Notebook on a nanobody against a DUF503 domain-containing protein

The target is a DUF503 domain-containing protein from Desulfonauticus, and the binder is a nanobody (VHH); both are numbered sequentially from the first residue shown.

Target sequence: MLIGVLKIKFKLHAVFSLKEKRKIAQSLKQKIKNKYNIAIAEVNHQDSLDFLEFGIVTISNKMNQIESILKKVQNYIEAMSSEEIIEIHTDFFGY

Starting binder sequence: EVQLVESGGGLVQAGGSLRLSCVASGIMLKSGYFAWYRQPPGNERDWVATIEGDRIFYADSVKGRFTVSRDNAKNTLYLQMNSLEPEDTATYYCWDRLLEIWGQGTLVTVSS

This is the structural model for those sequences.
């Protein structure tokens, strides 16, 4: 079993409350989940108005399927969101 | 379909005033998170102001000169711009941050 991880960190501008940040985060998560068969969560910076970081995972028996899905997810996020992406990390594990 | 349409841009003398409008359709402005941005010629988009619920926030460069308001009956967001300066020359955009929808923009030119 192979596990793929995609971590994406956003720099948020002009966010003035955690209530507002939670709405932004939930909207982005829902759009990604609706489009792709992946699990997603906010994995860091929960108390920050300036940063938002998602962890995204998928599983497959084939490396090329994991690579394809994670690339599609990254391309979708870059195309659909106007939020500034400042870090992108991918990793792959055998399990 | 969700749309944001800006209007009210034009040519104005320095020291003058303009009021921009952003008419929303397919969504209610009352329950959203909206911002005004501007893009000066040849530059990146700059944040101008945000309205979220009853709270309004302004960039330092426009505080005291620009005022945001909302007419819920007309589903319209306004930007009242007073004491305009040549540096305020830009295309002004309305943005729904949660839906990731931009308006087409309206050009404001401030002449000296």
């Amino acid at each position: 079993m192979l596990i793929g991880v995609l971590k994406i960190k956003f720099k948020l501008h002009a966010v003035f409350s955690l209530k507002e940040k939670r709405k932004i985060a939930q909207s982005l998560k829902q759009k990604i989940k609706n489009k792709y068969n992946i699990a997603i969560a906010e994995v860091n910076h929960q108390d920050s108005l300036d940063f938002l970081e998602f962890g995204i995972v998928t599983i497959s028996n084939k490396m090329n399927q994991i690579e394809s899905i994670l690339k599609k997810v990254q391309n979708y996020i870059e195309a659909m969101s106007s939020e500034e992406i400042i870090e992108i990390h991918t990793d792959f594990f055998g399990y | 379909e969700v749309q944001l349409v800006e209007s009210g841009g034009g040519l104005v003398q320095a020291g003058g005033s303009l009021r921009l409008s952003c008419v929303a359709s397919g969504i209610m402005l009352k329950s959203g998170y909206f911002a005004w941005y501007r893009q000066p010629p040849g530059n990146e988009r700059d944040w101008v102001a945000t309205i979220e619920g009853d709270r309004i926030f302004y960039a330092d460069s426009v505080k005291g000169r620009f005022t945001v308001s909302r007419d819920n009956a007309k589903n319209t967001l306004y930007l009242q711009m007073n004491s305009l300066e040549p540096e305020d020359t830009a295309t002004y955009y309305c943005w729904d941050r949660l839906l990731e929808i931009w308006g087409q923009g309206t050009l404001v030119t401030v002449s000296s």

Every structure and every change in binding described here is the output of a computational model, not something observed in an experiment.

For this binder, Arg55 to Ala is predicted to help binding. Residue 55 sits in CDR2, where the arginine side chain hydrogen-bonds to target Ser17, in a loop. Alanine is too short to reach the target and makes no steady contact there. Elsewhere, binder Leu98 now also rests against target Ser27, while binder Tyr33 loses a hydrogen bond to the backbone of target Ala14. The contacts do not readily explain the gain, since a hydrogen bond disappears at the very site of the change; the arginine's bond to Ser17 is apparently worth little. Ala55 is carried forward into the parent sequence.

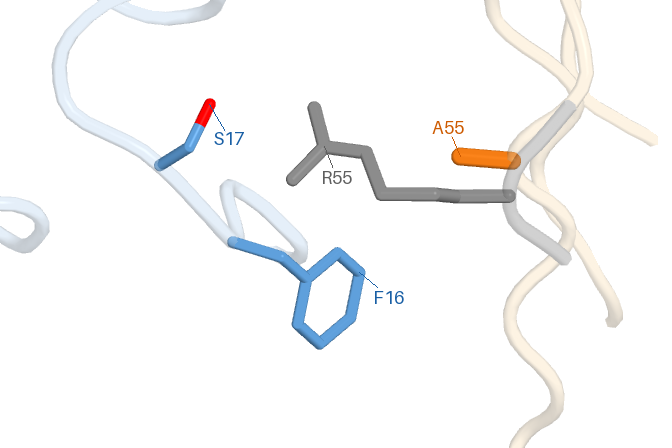
Close-up of Arg55 to Ala, with the old side chain in gray, the new one in orange and target residues Phe16 and Ser17 in blue. Here and below, any dashes link polar atoms that lie close in one sampled model; a bond that most other predictions lack is treated as absent in the text.

The Leu99 to Ser variant probably binds far less strongly, according to the model. Residue 99 is in CDR3 and has only a marginal contact with target Lys31, both before and after the substitution. What changes is the placement of the whole binder, which shifts. With that shift, binder Tyr33 loses its hydrogen bond to target Glu20 and its contact with target Ile24, and binder Glu52 loses a salt bridge with target Lys23. Serine is smaller and more polar than leucine, so the loss of greasy bulk may unsettle the loop, though the contacts at position 99 itself do not show this. The parent sequence keeps Leu99.

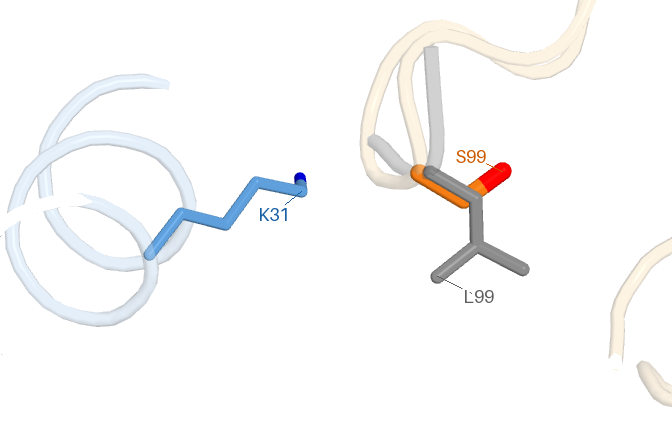
Close-up of Leu99 to Ser, with target residue Lys31.

For the binder in complex with the target, the Leu98 to Asn variant is predicted to be a strongly affinity-reducing change. Leu98, in CDR3, lies against Lys23, Ile24 and Ser27 on a target helix, and its backbone hydrogen-bonds to Ser27 and Lys31. With asparagine the model no longer settles on a trustworthy placement, so no new contacts can be read. Asparagine is close to leucine in size but polar, which suggests that this spot calls for a greasy side chain and not merely a filled space. The parent sequence keeps Leu98.

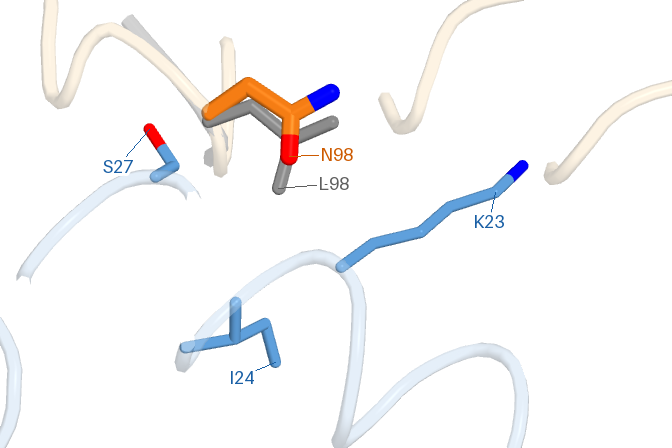
Close-up of Leu98 to Asn, laid onto the earlier design's pose, with target residues Lys23, Ile24 and Ser27.

The thing to know about Arg97 to Tyr is that it is predicted to weaken the interaction with the target greatly. Arg97, also in CDR3, does several jobs at once: its side chain hydrogen-bonds to the backbone of target His13 and Ala14, lies against target Ile24, and forms a salt bridge with target Glu83. Once tyrosine takes its place, the predicted complex becomes too uncertain to interpret. Tyrosine is large and can hydrogen-bond, but it has no positive charge to offer Glu83, and that is a likely part of the loss. The parent sequence keeps Arg97.

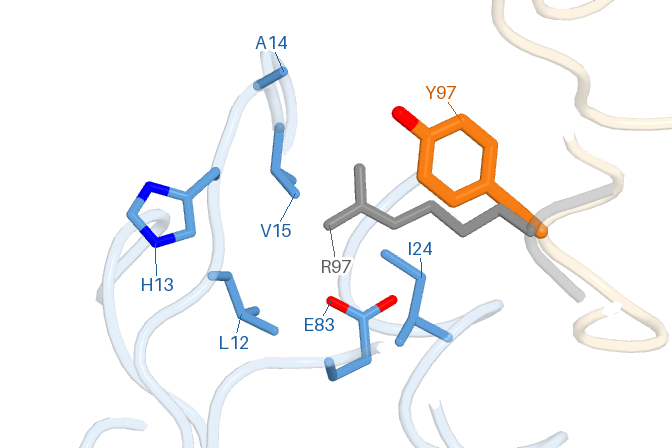
Close-up of Arg97 to Tyr, laid onto the earlier design's pose, with target residues Leu12, His13, Ala14, Val15, Ile24 and Glu83.

It is the Glu100 to Thr variant whose binding to the target is assessed here, and that binding is predicted to be weaker than that of the parent sequence. Glu100, near the end of CDR3, touches target Met80 and Ser81 and hydrogen-bonds to Ser81 and to the backbone of Ser82. It also sits near target Glu83, which carries the same negative charge. Threonine keeps only a contact with Ser82. Nearby, binder Trp102 loses both its contact and its hydrogen bond with Ser82. Threonine is shorter and uncharged, and the lost hydrogen bonds probably outweigh any relief from the crowding of like charges. The parent sequence keeps Glu100.

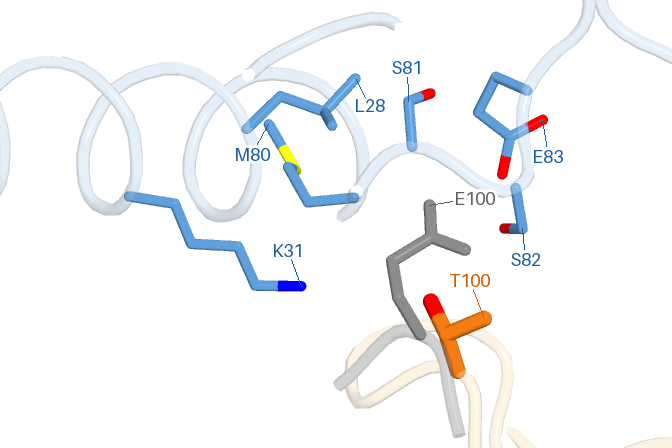
Close-up of Glu100 to Thr, with target residues Leu28, Lys31, Met80, Ser81, Ser82 and Glu83.

The binder with Arg97 to Ser is predicted to underperform the parent sequence by a wide margin. The arginine's hydrogen bonds to the backbone of target His13 and Ala14, its contact with Ile24 and its salt bridge with Glu83 are all at stake again. Serine leaves the model without a dependable complex. Although serine is polar, it is small and neutral, so it presumably can neither span the same distance nor balance the charge of Glu83. The parent sequence stays as it was.

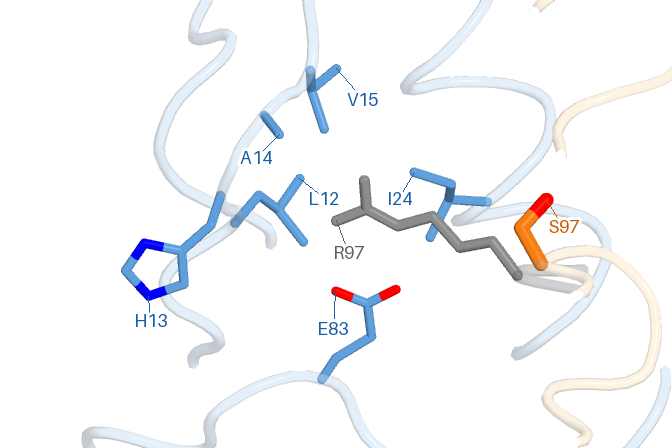
Close-up of Arg97 to Ser, laid onto the earlier design's pose, with target residues Leu12, His13, Ala14, Val15, Ile24 and Glu83.

For this binder, Glu100 to Leu is predicted to hinder binding severely. The glutamate being replaced faces a mostly polar patch of the target, with hydrogen bonds to Ser81 and to the backbone of Ser82. Leucine is of similar bulk but cannot make hydrogen bonds through its side chain, and the model finds no arrangement of the two proteins that it can stand behind. A greasy side chain beside two serines is probably a poor match. Glu100 remains in the parent sequence.

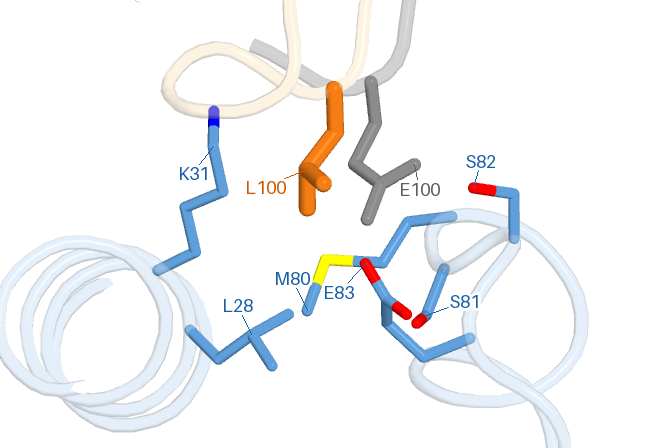
Close-up of Glu100 to Leu, with target residues Leu28, Lys31, Met80, Ser81, Ser82 and Glu83.

The Glu100 to Asp variant probably binds more strongly, by the model's estimate. Aspartate keeps the negative charge on a side chain that is one carbon shorter. It rests against target Ser81 and Ser82 and hydrogen-bonds to Ser82, both to its backbone and to its side chain. The contact with Met80 and the hydrogen bond to Ser81 are gone, and so is the close approach to the like-charged Glu83. A plausible reading is that the shorter acid keeps useful polar contacts while easing that repulsion. Asp100 joins Ala55 in the parent sequence.

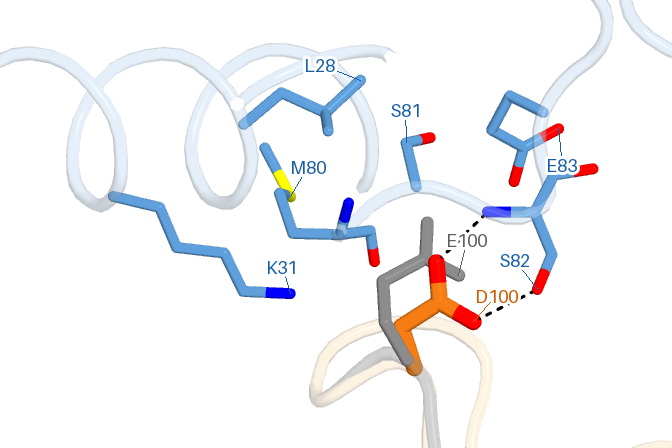
Close-up of Glu100 to Asp, with target residues Leu28, Lys31, Met80, Ser81, Ser82 and Glu83.

For the binder in complex with the target, the Arg97 to His variant is predicted to be a strongly affinity-reducing change. Arg97 still hydrogen-bonds to the backbone of target His13 and Ala14, touches Ile24 and pairs with Glu83 in this parent. Histidine can hydrogen-bond and sometimes carries a positive charge, yet the modelled complex loses its definition. Histidine is shorter than arginine and often neutral, so it is probably an inadequate stand-in for a long, reliably charged side chain. Arg97 is retained.

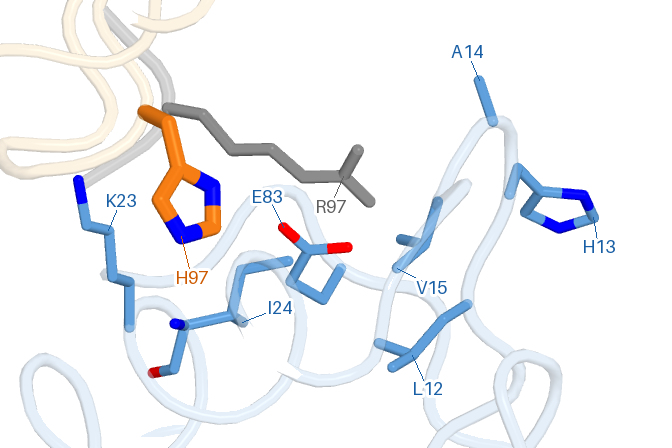
Close-up of Arg97 to His, laid onto the earlier design's pose, with target residues Leu12, His13, Ala14, Val15, Lys23, Ile24 and Glu83.

The thing to know about Arg97 to Tyr, now tried in the parent sequence that carries Asp100, is that it is predicted to weaken the interaction with the target greatly. The arginine's contacts are the same as when this substitution was made beside Glu100: the backbone of His13 and Ala14, the side chain of Ile24, and the salt bridge with Glu83. Tyrosine again gives no complex reliable enough to read. The change from glutamate to aspartate at position 100 does not rescue it, which fits the idea that the missing positive charge matters. Arg97 stays.

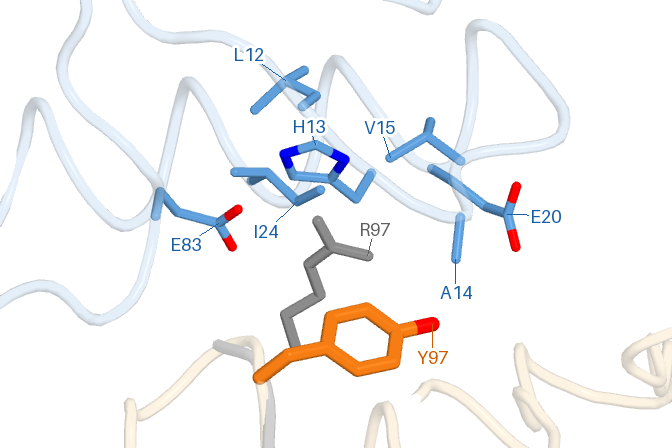
Close-up of Arg97 to Tyr in the Asp100 parent, laid onto the earlier design's pose, with target residues Leu12, His13, Ala14, Val15, Glu20, Ile24 and Glu83.

It is the Glu52 to Gly variant whose binding to the target is assessed here, and that binding is predicted to be far weaker than that of the parent sequence. Glu52, in CDR2, forms a salt bridge with Lys23 on the target helix and lies against Glu20, whose like charge is an unfavorable neighbor. Glycine has no side chain and makes no steady contact with the target. The result suggests that the attraction to Lys23 is worth more than the repulsion from Glu20 costs. The parent sequence keeps Glu52.

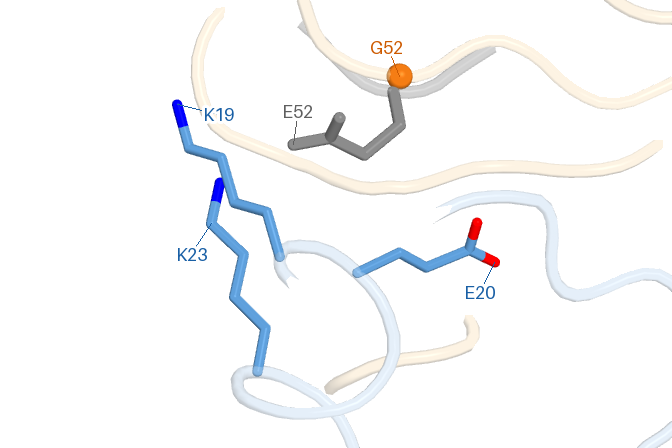
Close-up of Glu52 to Gly, with target residues Lys19, Glu20 and Lys23.

The binder with Leu98 to Trp is predicted to underperform the parent sequence by a wide margin. Leu98 contacts target Lys23, Ile24 and Ser27, with backbone hydrogen bonds to Ser27 and Lys31. Tryptophan is also largely greasy, but the model cannot place the binder with any assurance once it is present. Since tryptophan is much bulkier than leucine, the likeliest problem is size: the space beside the helix seems to suit a medium side chain. Leu98 is retained.

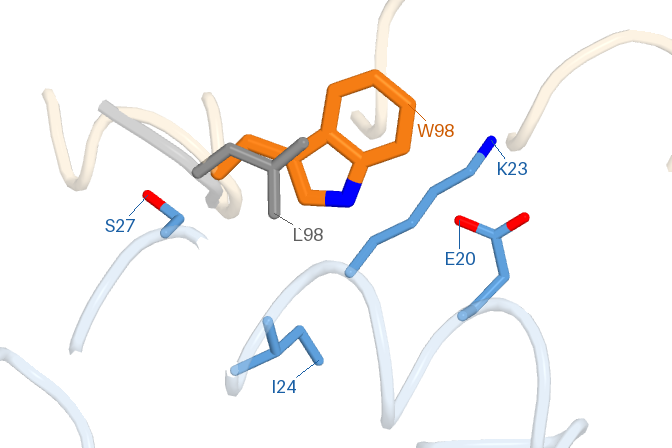
Close-up of Leu98 to Trp, with target residues Glu20, Lys23, Ile24 and Ser27.

For this binder, Tyr33 to Leu is predicted to be binding-neutral. Tyr33, in CDR1, lies against Glu20 and Ile24 on the target helix, and leucine does exactly the same. With the contacts unchanged, a level result is easy to accept: either side chain seems to supply enough nonpolar surface to cover Ile24, and the aromatic ring and hydroxyl of tyrosine appear to add little here. The substitution is not carried forward, so the parent sequence keeps Tyr33.

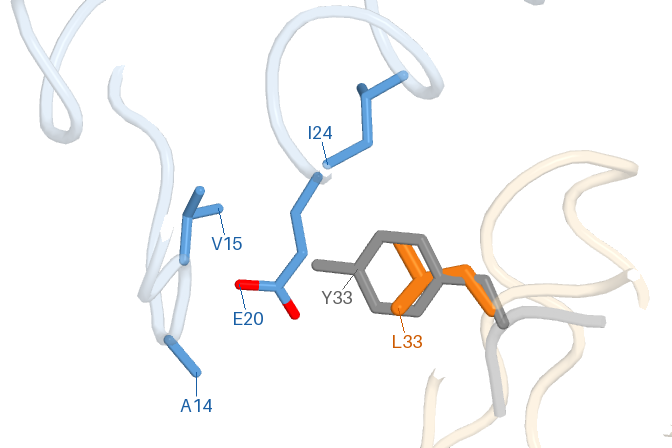
Close-up of Tyr33 to Leu, with target residues Ala14, Val15, Glu20 and Ile24.

The Leu98 to Ser variant probably binds far less strongly, as the model sees it. The leucine's contacts with Lys23, Ile24 and Ser27 depend on a side chain of some bulk, and serine is both small and polar. No believable complex emerges. The backbone hydrogen bonds to Ser27 and Lys31 do not need a leucine side chain as such, but they are evidently not enough to hold the modelled complex together without it. Leu98 stays in the parent sequence.

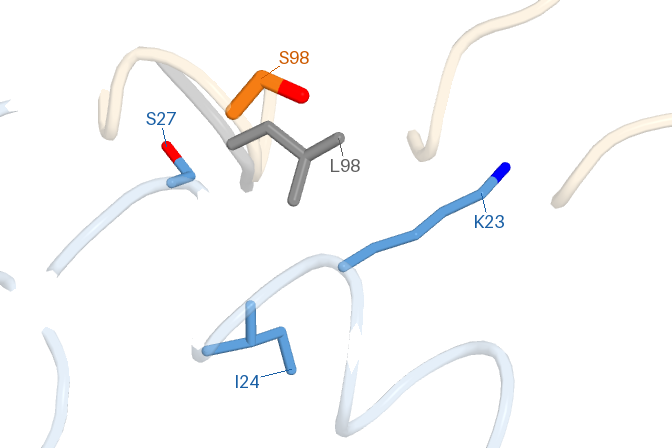
Close-up of Leu98 to Ser, laid onto the earlier design's pose, with target residues Lys23, Ile24 and Ser27.

For the binder in complex with the target, the Arg97 to Leu variant is predicted to be a strongly affinity-reducing change. Leucine might be expected to preserve the contact with target Ile24, but it cannot hydrogen-bond to the backbone of His13 and Ala14 or pair with Glu83. The model returns no usable placement. Greasy contact alone is probably no substitute for the arginine's polar and charged interactions. Arg97 is kept.

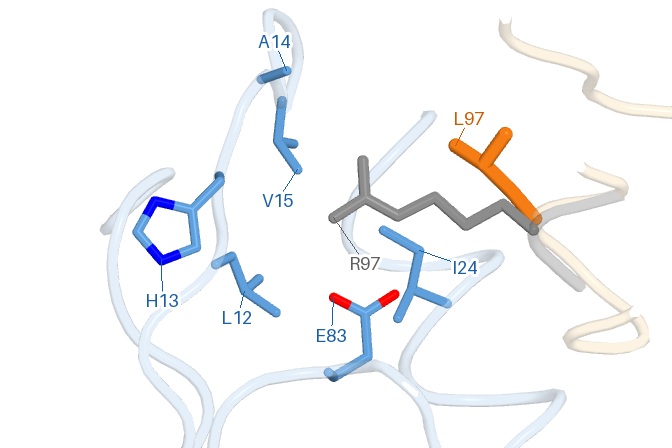
Close-up of Arg97 to Leu, laid onto the earlier design's pose, with target residues Leu12, His13, Ala14, Val15, Ile24 and Glu83.

The thing to know about Arg97 to Ile is that it is predicted to weaken the interaction with the target greatly. Isoleucine is another nonpolar, uncharged side chain, and it gives up the same hydrogen bonds and the same salt bridge with Glu83. Here too the predicted complex is too poorly defined to describe. Moving the branch point of the side chain closer to the backbone makes no evident difference; the missing charge and polarity remain the simplest explanation. The parent sequence still carries Arg97.

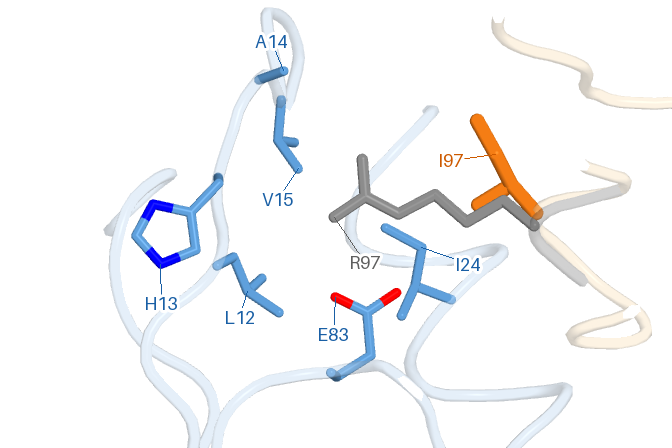
Close-up of Arg97 to Ile, laid onto the earlier design's pose, with target residues Leu12, His13, Ala14, Val15, Ile24 and Glu83.

It is the Asp100 to Pro variant whose binding to the target is assessed here, and that binding is predicted to be stronger than that of the parent sequence. Proline gives up the aspartate's hydrogen bonds to Ser82 and its contact with Ser81, keeping only a contact with Ser82. Binder Trp102 also loses its contact and hydrogen bond with Ser82. In CDR2, binder Glu52 gains a contact with target Lys19 and is no longer crowded by Glu20, while binder Phe57 gains a contact with Glu20. These gains may contribute, but the contacts do not clearly account for the result. Pro100 replaces Asp100 in the parent sequence.

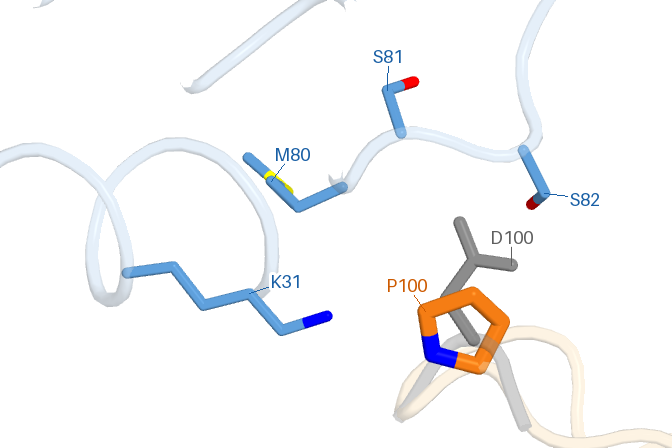
Close-up of Asp100 to Pro, with target residues Lys31, Met80, Ser81 and Ser82.

The binder with Phe57 to Lys is predicted to underperform the parent sequence. Phe57, in CDR2, lies against target Phe16 and Glu20. Lysine still touches Phe16 and gains a salt bridge with Glu20, but binder Glu52 again comes close to the like-charged Glu20. The new salt bridge evidently does not make up for what is lost, perhaps because lysine is a poorer partner for the aromatic ring of Phe16 than phenylalanine is. Phe57 remains.

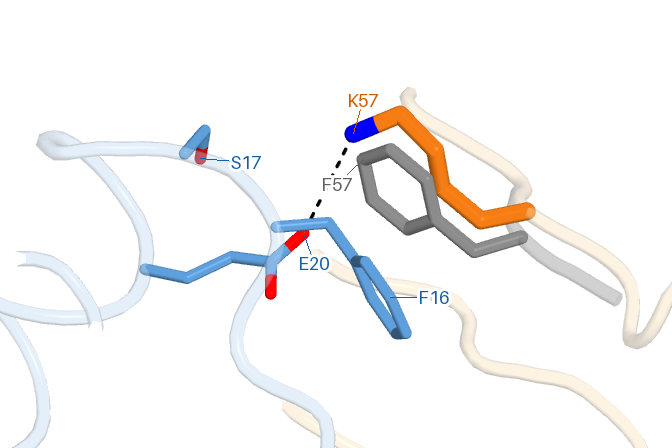
Close-up of Phe57 to Lys, with target residues Phe16, Ser17 and Glu20.

The best design overall is therefore the starting nanobody with Ala55 and Pro100, and it is predicted to bind far more strongly than the starting sequence.

Final binder sequence: EVQLVESGGGLVQAGGSLRLSCVASGIMLKSGYFAWYRQPPGNERDWVATIEGDAIFYADSVKGRFTVSRDNAKNTLYLQMNSLEPEDTATYYCWDRLLPIWGQGTLVTVSS

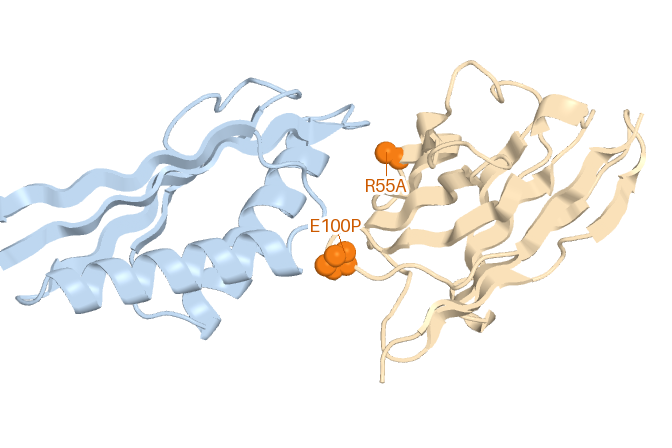
The whole final complex, with the target in pale blue, the binder in pale orange and the side chains that differ from the start as orange spheres.

What this target wants from a binder, as far as the predictions go, is a CDR3 that pairs one long positive side chain with one medium greasy one. Position 97 favors arginine, which reaches the backbone of target His13 and Ala14 and the charge of Glu83; tyrosine, serine, histidine, leucine and isoleucine all fare far worse. Position 98 favors leucine against Lys23, Ile24 and Ser27, and the predictions disfavor side chains that are polar, such as asparagine and serine, or very bulky, such as tryptophan. Leucine is also favored at position 99, though only serine was tried there and its direct contact says little about why.

In CDR2, the predictions favor an acid at position 52 to pair with target Lys23 and, in the final design, Lys19; removing the side chain is costly. Position 57 favors an aromatic residue against Phe16 over a lysine that pairs with Glu20. Position 55 does not need its arginine, and alanine is preferred. In CDR1, position 33 accepts tyrosine or leucine against Glu20 and Ile24.

Position 100 is the hardest to reduce to a rule. Aspartate is favored over glutamate, and proline over aspartate, while threonine and leucine both fall short of glutamate. Neither charge nor hydrogen bonding alone explains that order, so proline is best taken as a result for this particular loop. Binder Trp47 and Trp95 also touch the target, at Ala14 and Phe16 and at Ser82 respectively, but neither was varied, so their importance remains open.